Student: Which surface of the target, a DUF86 domain-containing protein, does this nanobody cover?

The target sequence is MKDEVLSKLEKLQEYLRILRNYRSHSLEDLKKDVTLRGAVERYLEVSIECCLDIGEMIISWERARKPETYREVIEILGEIGVLPGDFADKFAPAAGFRNILVHMYAEIDVERVYLYLQRDLEDIEKFAVFVARYLEELAD

The starting nanobody, numbered sequentially along its chain, is QVQLVESGGGLVQAGGSLRLSCAASGSISSANRMGWYRQAPGKQRELVAAIYSTGRTNYADSVKGRFTLSRDNAKNTVYLQMNSLKPEDTAVYYCNVIKKGDYWGQGTQVTVSS

Tutor: It covers the target's helix end and loop from G78 to D86, a helix carrying R133, Y134 and E137, and an edge around E62. All structures and outcomes here are computed, with effects taken from a model's assessment of the interface rather than from measurements.

Student: The first mutant combines T54S, K100R and D102K. What happens?

Tutor: In CDR2, T54 hydrogen-bonds to target E62 and rests on I80. In CDR3, K100 binds the target's G85 and D86 backbone and pairs with D89, while D102 pairs with target R133. Predicted affinity falls sharply, and no reliable pose emerges. Lysine facing R133 may be repelled, though no replacement is isolated.

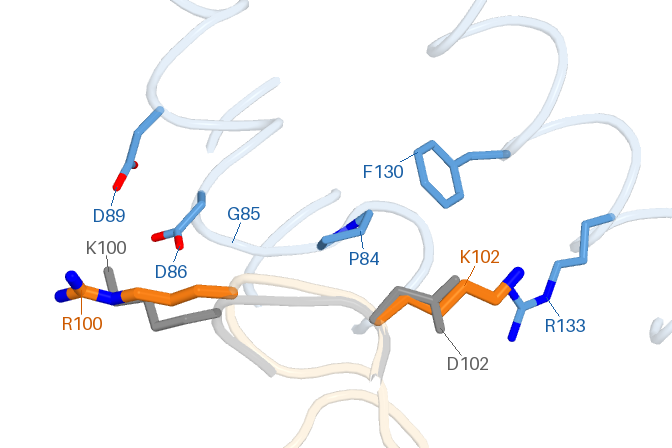
K100R and D102K, overlaid on the earlier pose near target D86, D89 and R133, with old side chains gray, new ones orange and target residues blue. The close-ups each come from a single predicted structure, whose polar contacts are dashed; the text follows the consensus of the predictions, so the two can differ.

Student: What about I98Q?

Tutor: I98, in CDR3, lies against target P84. Predicted affinity drops steeply, leaving the pose uncertain. A polar amide probably suits the proline ring poorly.

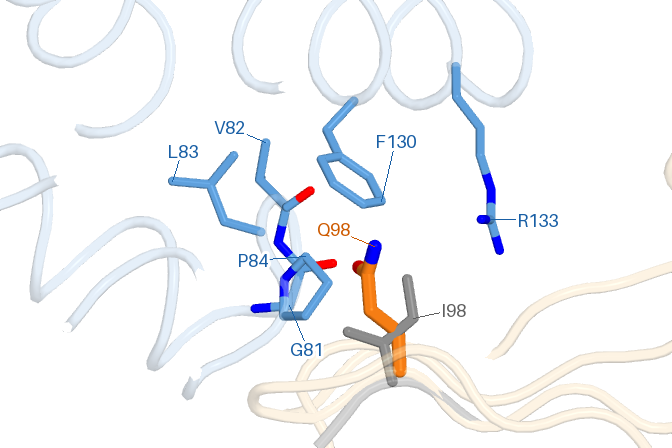
I98Q, overlaid on the earlier pose near target G81 and P84.

Student: And N32G, in CDR1?

Tutor: N32 hydrogen-bonds to the target's G78 backbone and leans on E79 and G81. Predicted affinity rises, making this the working design. Glycine only grazes target E79 to G81, so contacts don't explain the gain; perhaps the loop settles more easily.

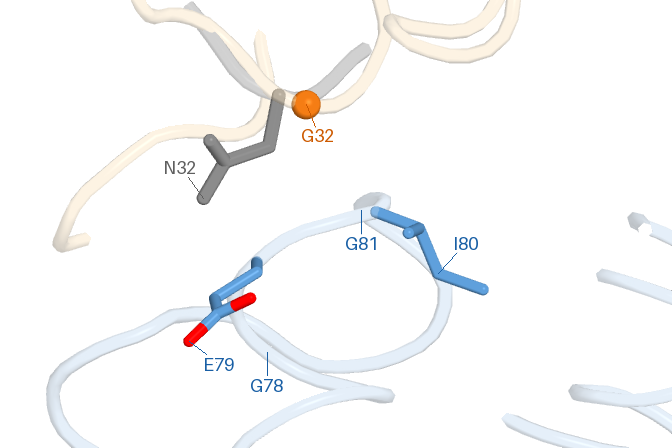
N32G beside target G78 to G81.

Student: How do T54Y, Y59M and I98L fare together?

Tutor: T54 meets target E62 and I80, Y59 has no consistent partner, and I98 now touches target G81 and P84. There is a large fall in predicted affinity, without a dependable pose. Tyrosine may crowd the site or leucine may fit differently, but the effects can't be separated.

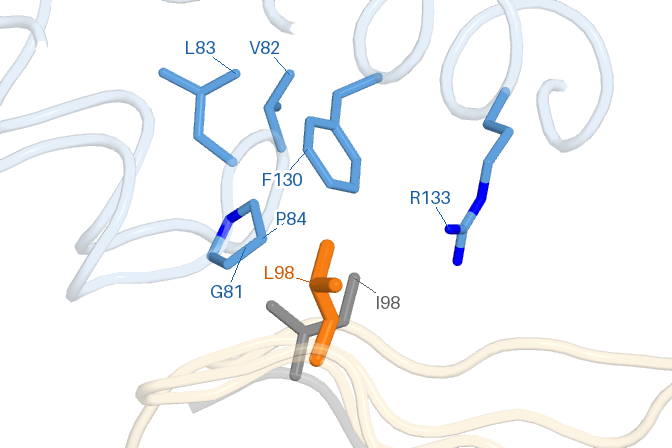
I98L near target G81 and P84.

Student: What does K100R do alone?

Tutor: K100 binds the backbone of target G85 and D86 and rests against D86. Predicted affinity is about unchanged, so lysine stays. Arginine keeps those contacts and adds salt bridges to target D86 and D89, whose benefit water may offset.

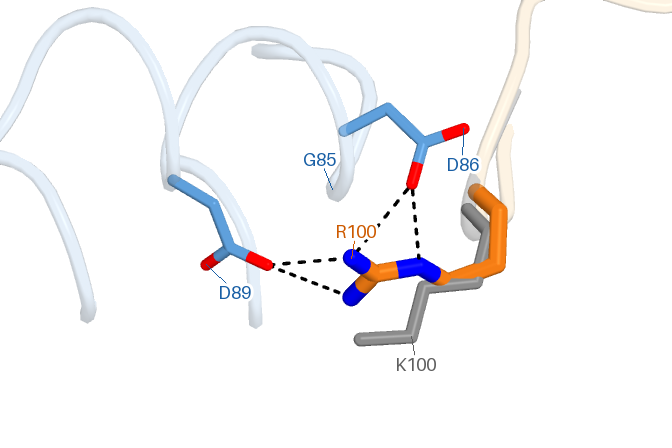
K100R with target G85, D86 and D89.

Student: And Y52R, in CDR2?

Tutor: Y52 sits against target Y134 and hydrogen-bonds to E137. Predicted affinity rises greatly, and the working design adopts it. Arginine still touches Y134, forms a salt bridge with E137 and hydrogen-bonds to the target's I80 and G81 backbone. Its long, positive side chain, with several hydrogen-bond donors, seems to tie helix and loop together. The nanobody's T54 also gains packing against target E62 and A64.

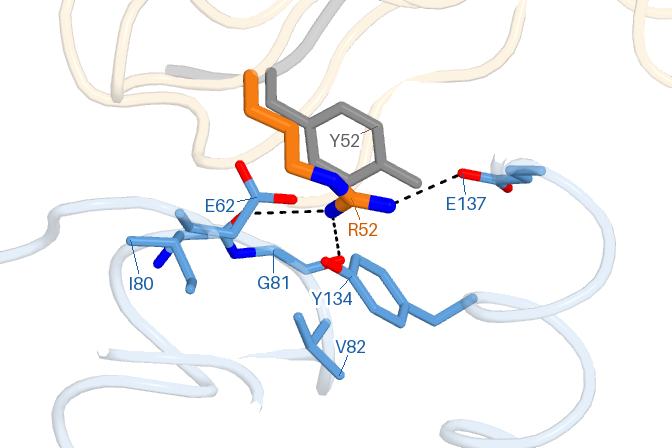
Y52R among target I80, G81, Y134 and E137.

Student: What follows from N96Q, I98H and K100L, all in CDR3?

Tutor: N96 hydrogen-bonds to target R133, I98 covers G81 and P84, and K100 holds the G85 and D86 backbone. Predicted affinity falls heavily, and the placement is unreliable. Histidine may repeat glutamine's polarity problem at 98, though the others could contribute.

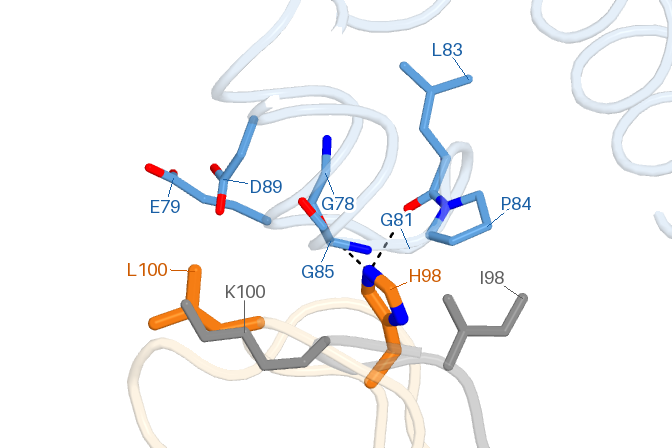
I98H and K100L near target G81, P84 and G85.

Student: How about S53K?

Tutor: S53, in CDR2, hydrogen-bonds to the backbone of target E79. The result is a steep fall in predicted affinity. Lysine scarcely reaches E79, and the nanobody's T54 loses its packing on target E62. A short hydroxyl apparently fits better than a long, charged chain.

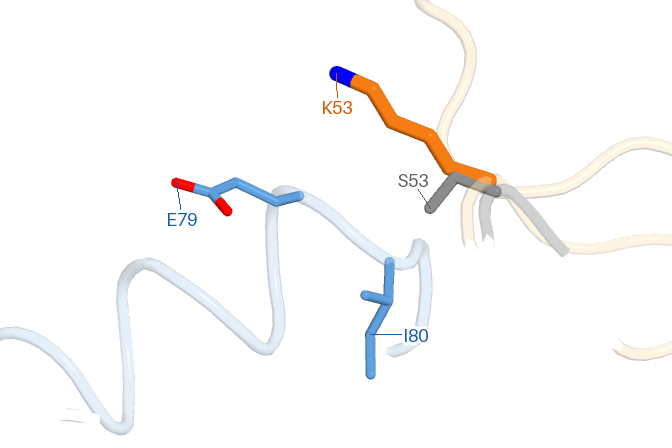
S53K beside target E79 and I80.

Student: And T54G?

Tutor: T54 hydrogen-bonds to target E62 and nestles against it, A64 and I80. Predicted affinity falls. Glycine has no lasting contact, and the nanobody's R52 and S53 lose bonds to target G81 and E79, although new contacts appear elsewhere. Threonine probably steadies CDR2.

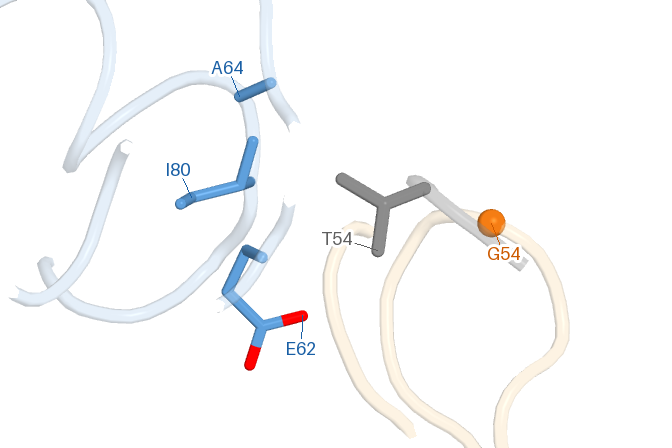
T54G near target E62, A64 and I80.

Student: What if R52K, S53R and D102H come together?

Tutor: R52 links target I80, G81, Y134 and E137, S53 binds E79's backbone, and D102 pairs with R133. Predicted affinity plunges, with no trustworthy pose. Each replacement could disrupt a polar contact, so none can be singled out.

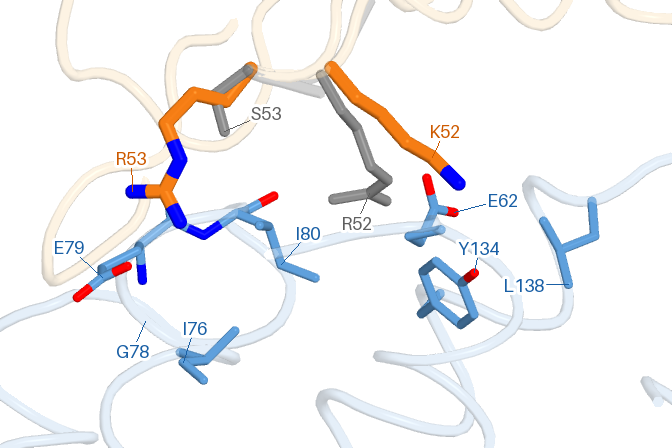
R52K and S53R, overlaid on the earlier pose near target E79, I80 and Y134.

Student: What does G101L do?

Tutor: G101, in CDR3, just brushes target P84. Predicted affinity falls a long way, even though leucine gains contact with target D86. The turn may need glycine's flexibility, and a greasy group is a poor partner for aspartate.

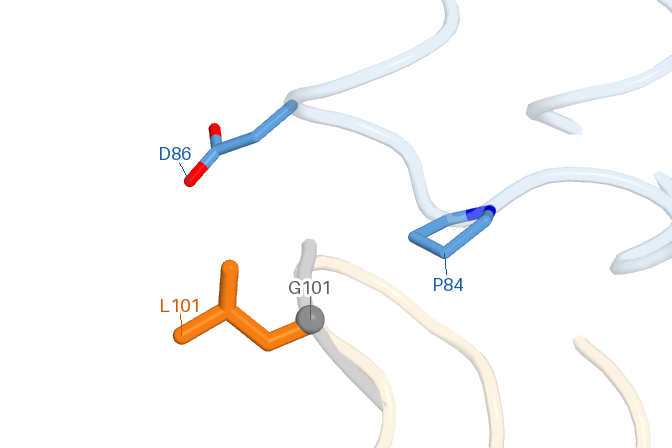
G101L with target P84 and D86.

Student: And S53F?

Tutor: Serine supplies that bond to target E79's backbone. Predicted affinity goes down. Phenylalanine finds no stable partner; the nanobody's R52 loses its bond to target G81, and T54 lets go of E62. Despite added contacts at target E137, the ring seems to unsettle CDR2.

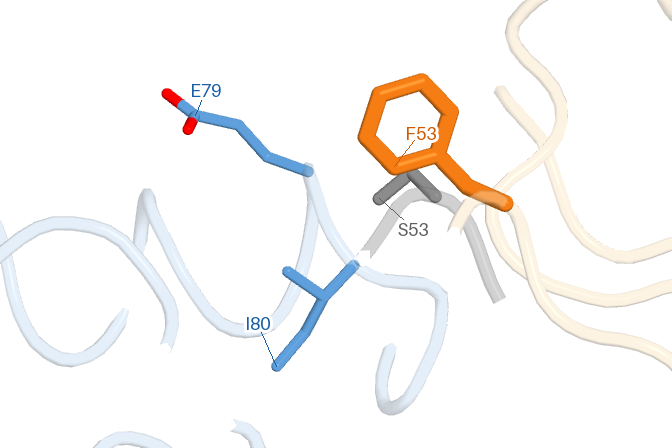
S53F near target E79 and I80.

Student: How does the mutant with G32S, I98P and G101W behave?

Tutor: G32 skims target E79 to G81, I98 rests on G81 and P84, and G101 skims P84. A large drop in predicted affinity follows, and the pose is unresolved. Proline and tryptophan could both distort CDR3, but the cause is uncertain.

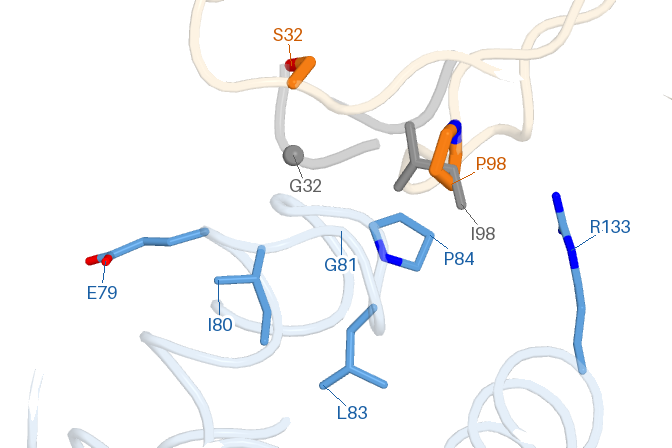
I98P and G32S, overlaid on the earlier pose near target E79, G81 and P84.

Student: What about D102S alone?

Tutor: D102 forms the salt bridge with target R133. Predicted affinity falls sharply. Serine makes no steady contact, and the nanobody's N96 also loses its bond to R133. The negative charge likely holds that arginine in place.

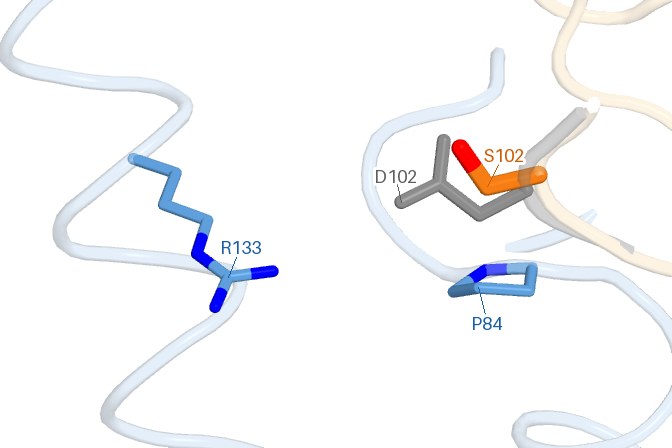
D102S near target P84 and R133.

Student: And R33K, K99Q and K100S together?

Tutor: R33, in CDR1, touches target G81 and pairs with E137, but lies near the like-charged R133. K99 and K100 bond backbone to backbone with target G85, and K100 also binds and leans on D86. Predicted affinity rises, and all three enter the working design. K33 keeps the salt bridge and remains near R133, and the backbone bonds survive. Packing is lost at target E137, D86 and E62, so contacts don't explain the gain. Less positive charge may help, but no replacement can take the credit.

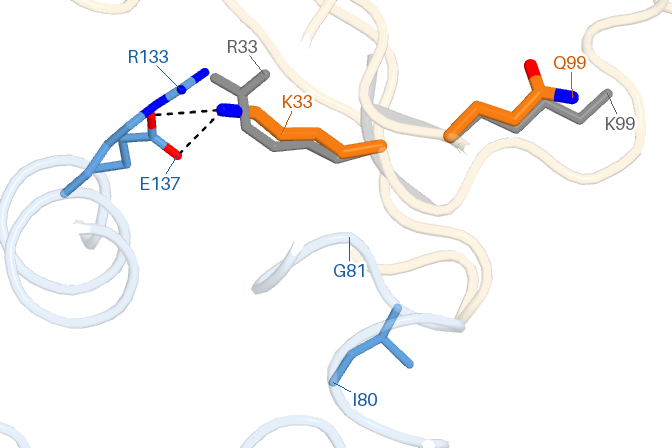
R33K and K99Q with target G81, R133 and E137.

Student: What does S53F do in this background?

Tutor: S53 still binds the backbone of target E79. Predicted affinity falls again. The ring hardly meets E79 and cannot supply serine's hydrogen bond, which probably explains the loss.

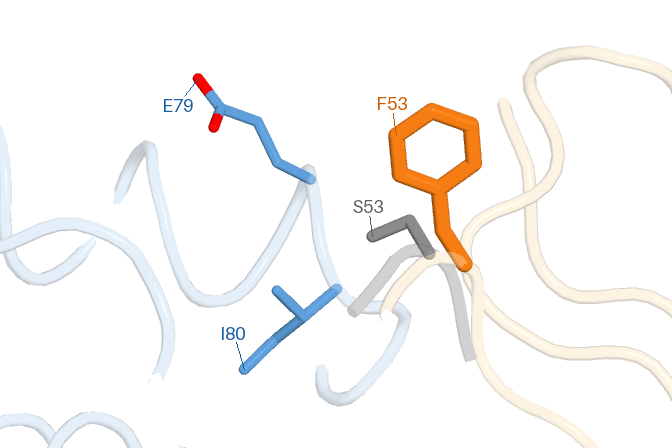
S53F beside target E79 and I80.

Student: And N96W?

Tutor: N96 hydrogen-bonds to target R133. Predicted affinity drops greatly, and no convincing pose is found. Tryptophan is probably too bulky for this polar spot.

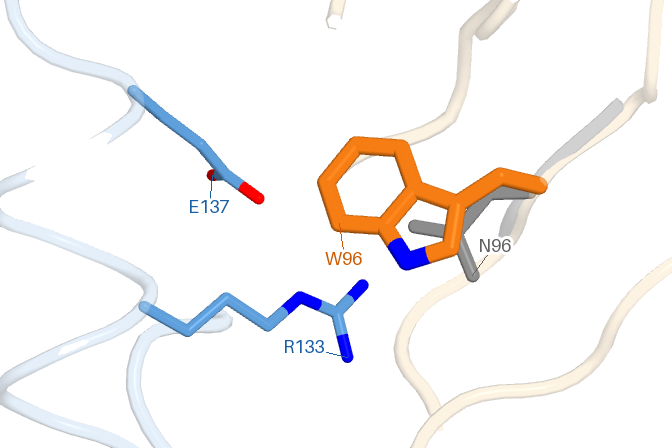
N96W, overlaid on the earlier pose near target R133 and E137.

Student: What about I98V?

Tutor: I98 lies on target G81 and P84. Predicted affinity holds roughly level, so isoleucine stays. Valine keeps only the G81 contact, suggesting that a branched, nonpolar side chain matters more than reaching P84.

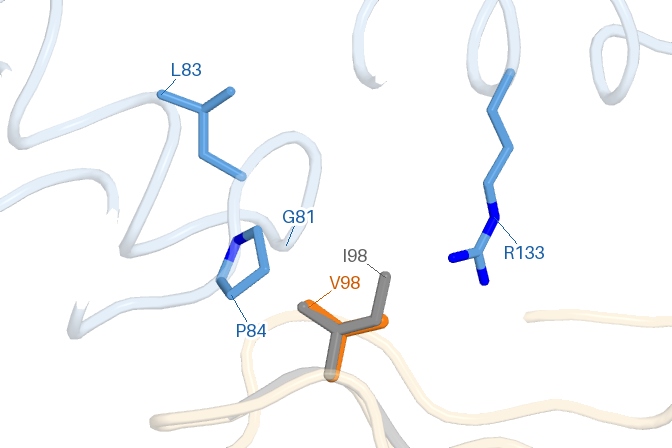
I98V near target G81 and P84.

Student: Which design is best overall?

Tutor: The one carrying N32G, R33K, Y52R, K99Q and K100S. Its predicted affinity is far above the start's, and its interface is modelled with confidence.

Its sequence is QVQLVESGGGLVQAGGSLRLSCAASGSISSAGKMGWYRQAPGKQRELVAAIRSTGRTNYADSVKGRFTLSRDNAKNTVYLQMNSLKPEDTAVYYCNVIQSGDYWGQGTQVTVSS

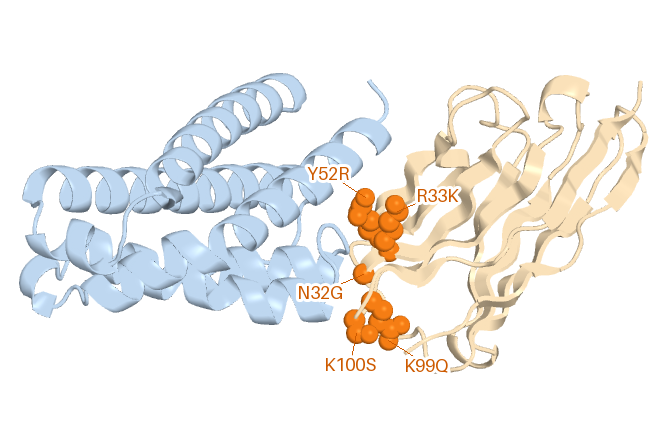
The final complex, with the target pale blue, the nanobody pale orange and side chains that differ from the start as orange spheres.

Student: So what does this target want from a binder?

Tutor: The predictions favor arginine at nanobody position 52, linking target E137 to the I80 and G81 backbone, and aspartate at 102 with asparagine at 96 to hold target R133. They favor small hydroxyl-bearing residues in CDR2, serine at 53 and threonine at 54, along with isoleucine or valine at 98 and glycine at 32 and 101. The nanobody's K33 and Y37 also engage target E137, and its R56 pairs with E62. Positions 99 and 100 bind through their backbone and appear not to need a positive charge. The things to avoid are bulk at 53, 96 or 101, a polar side chain at 98, stripping the side chain from 54, and losing the negative charge at 102.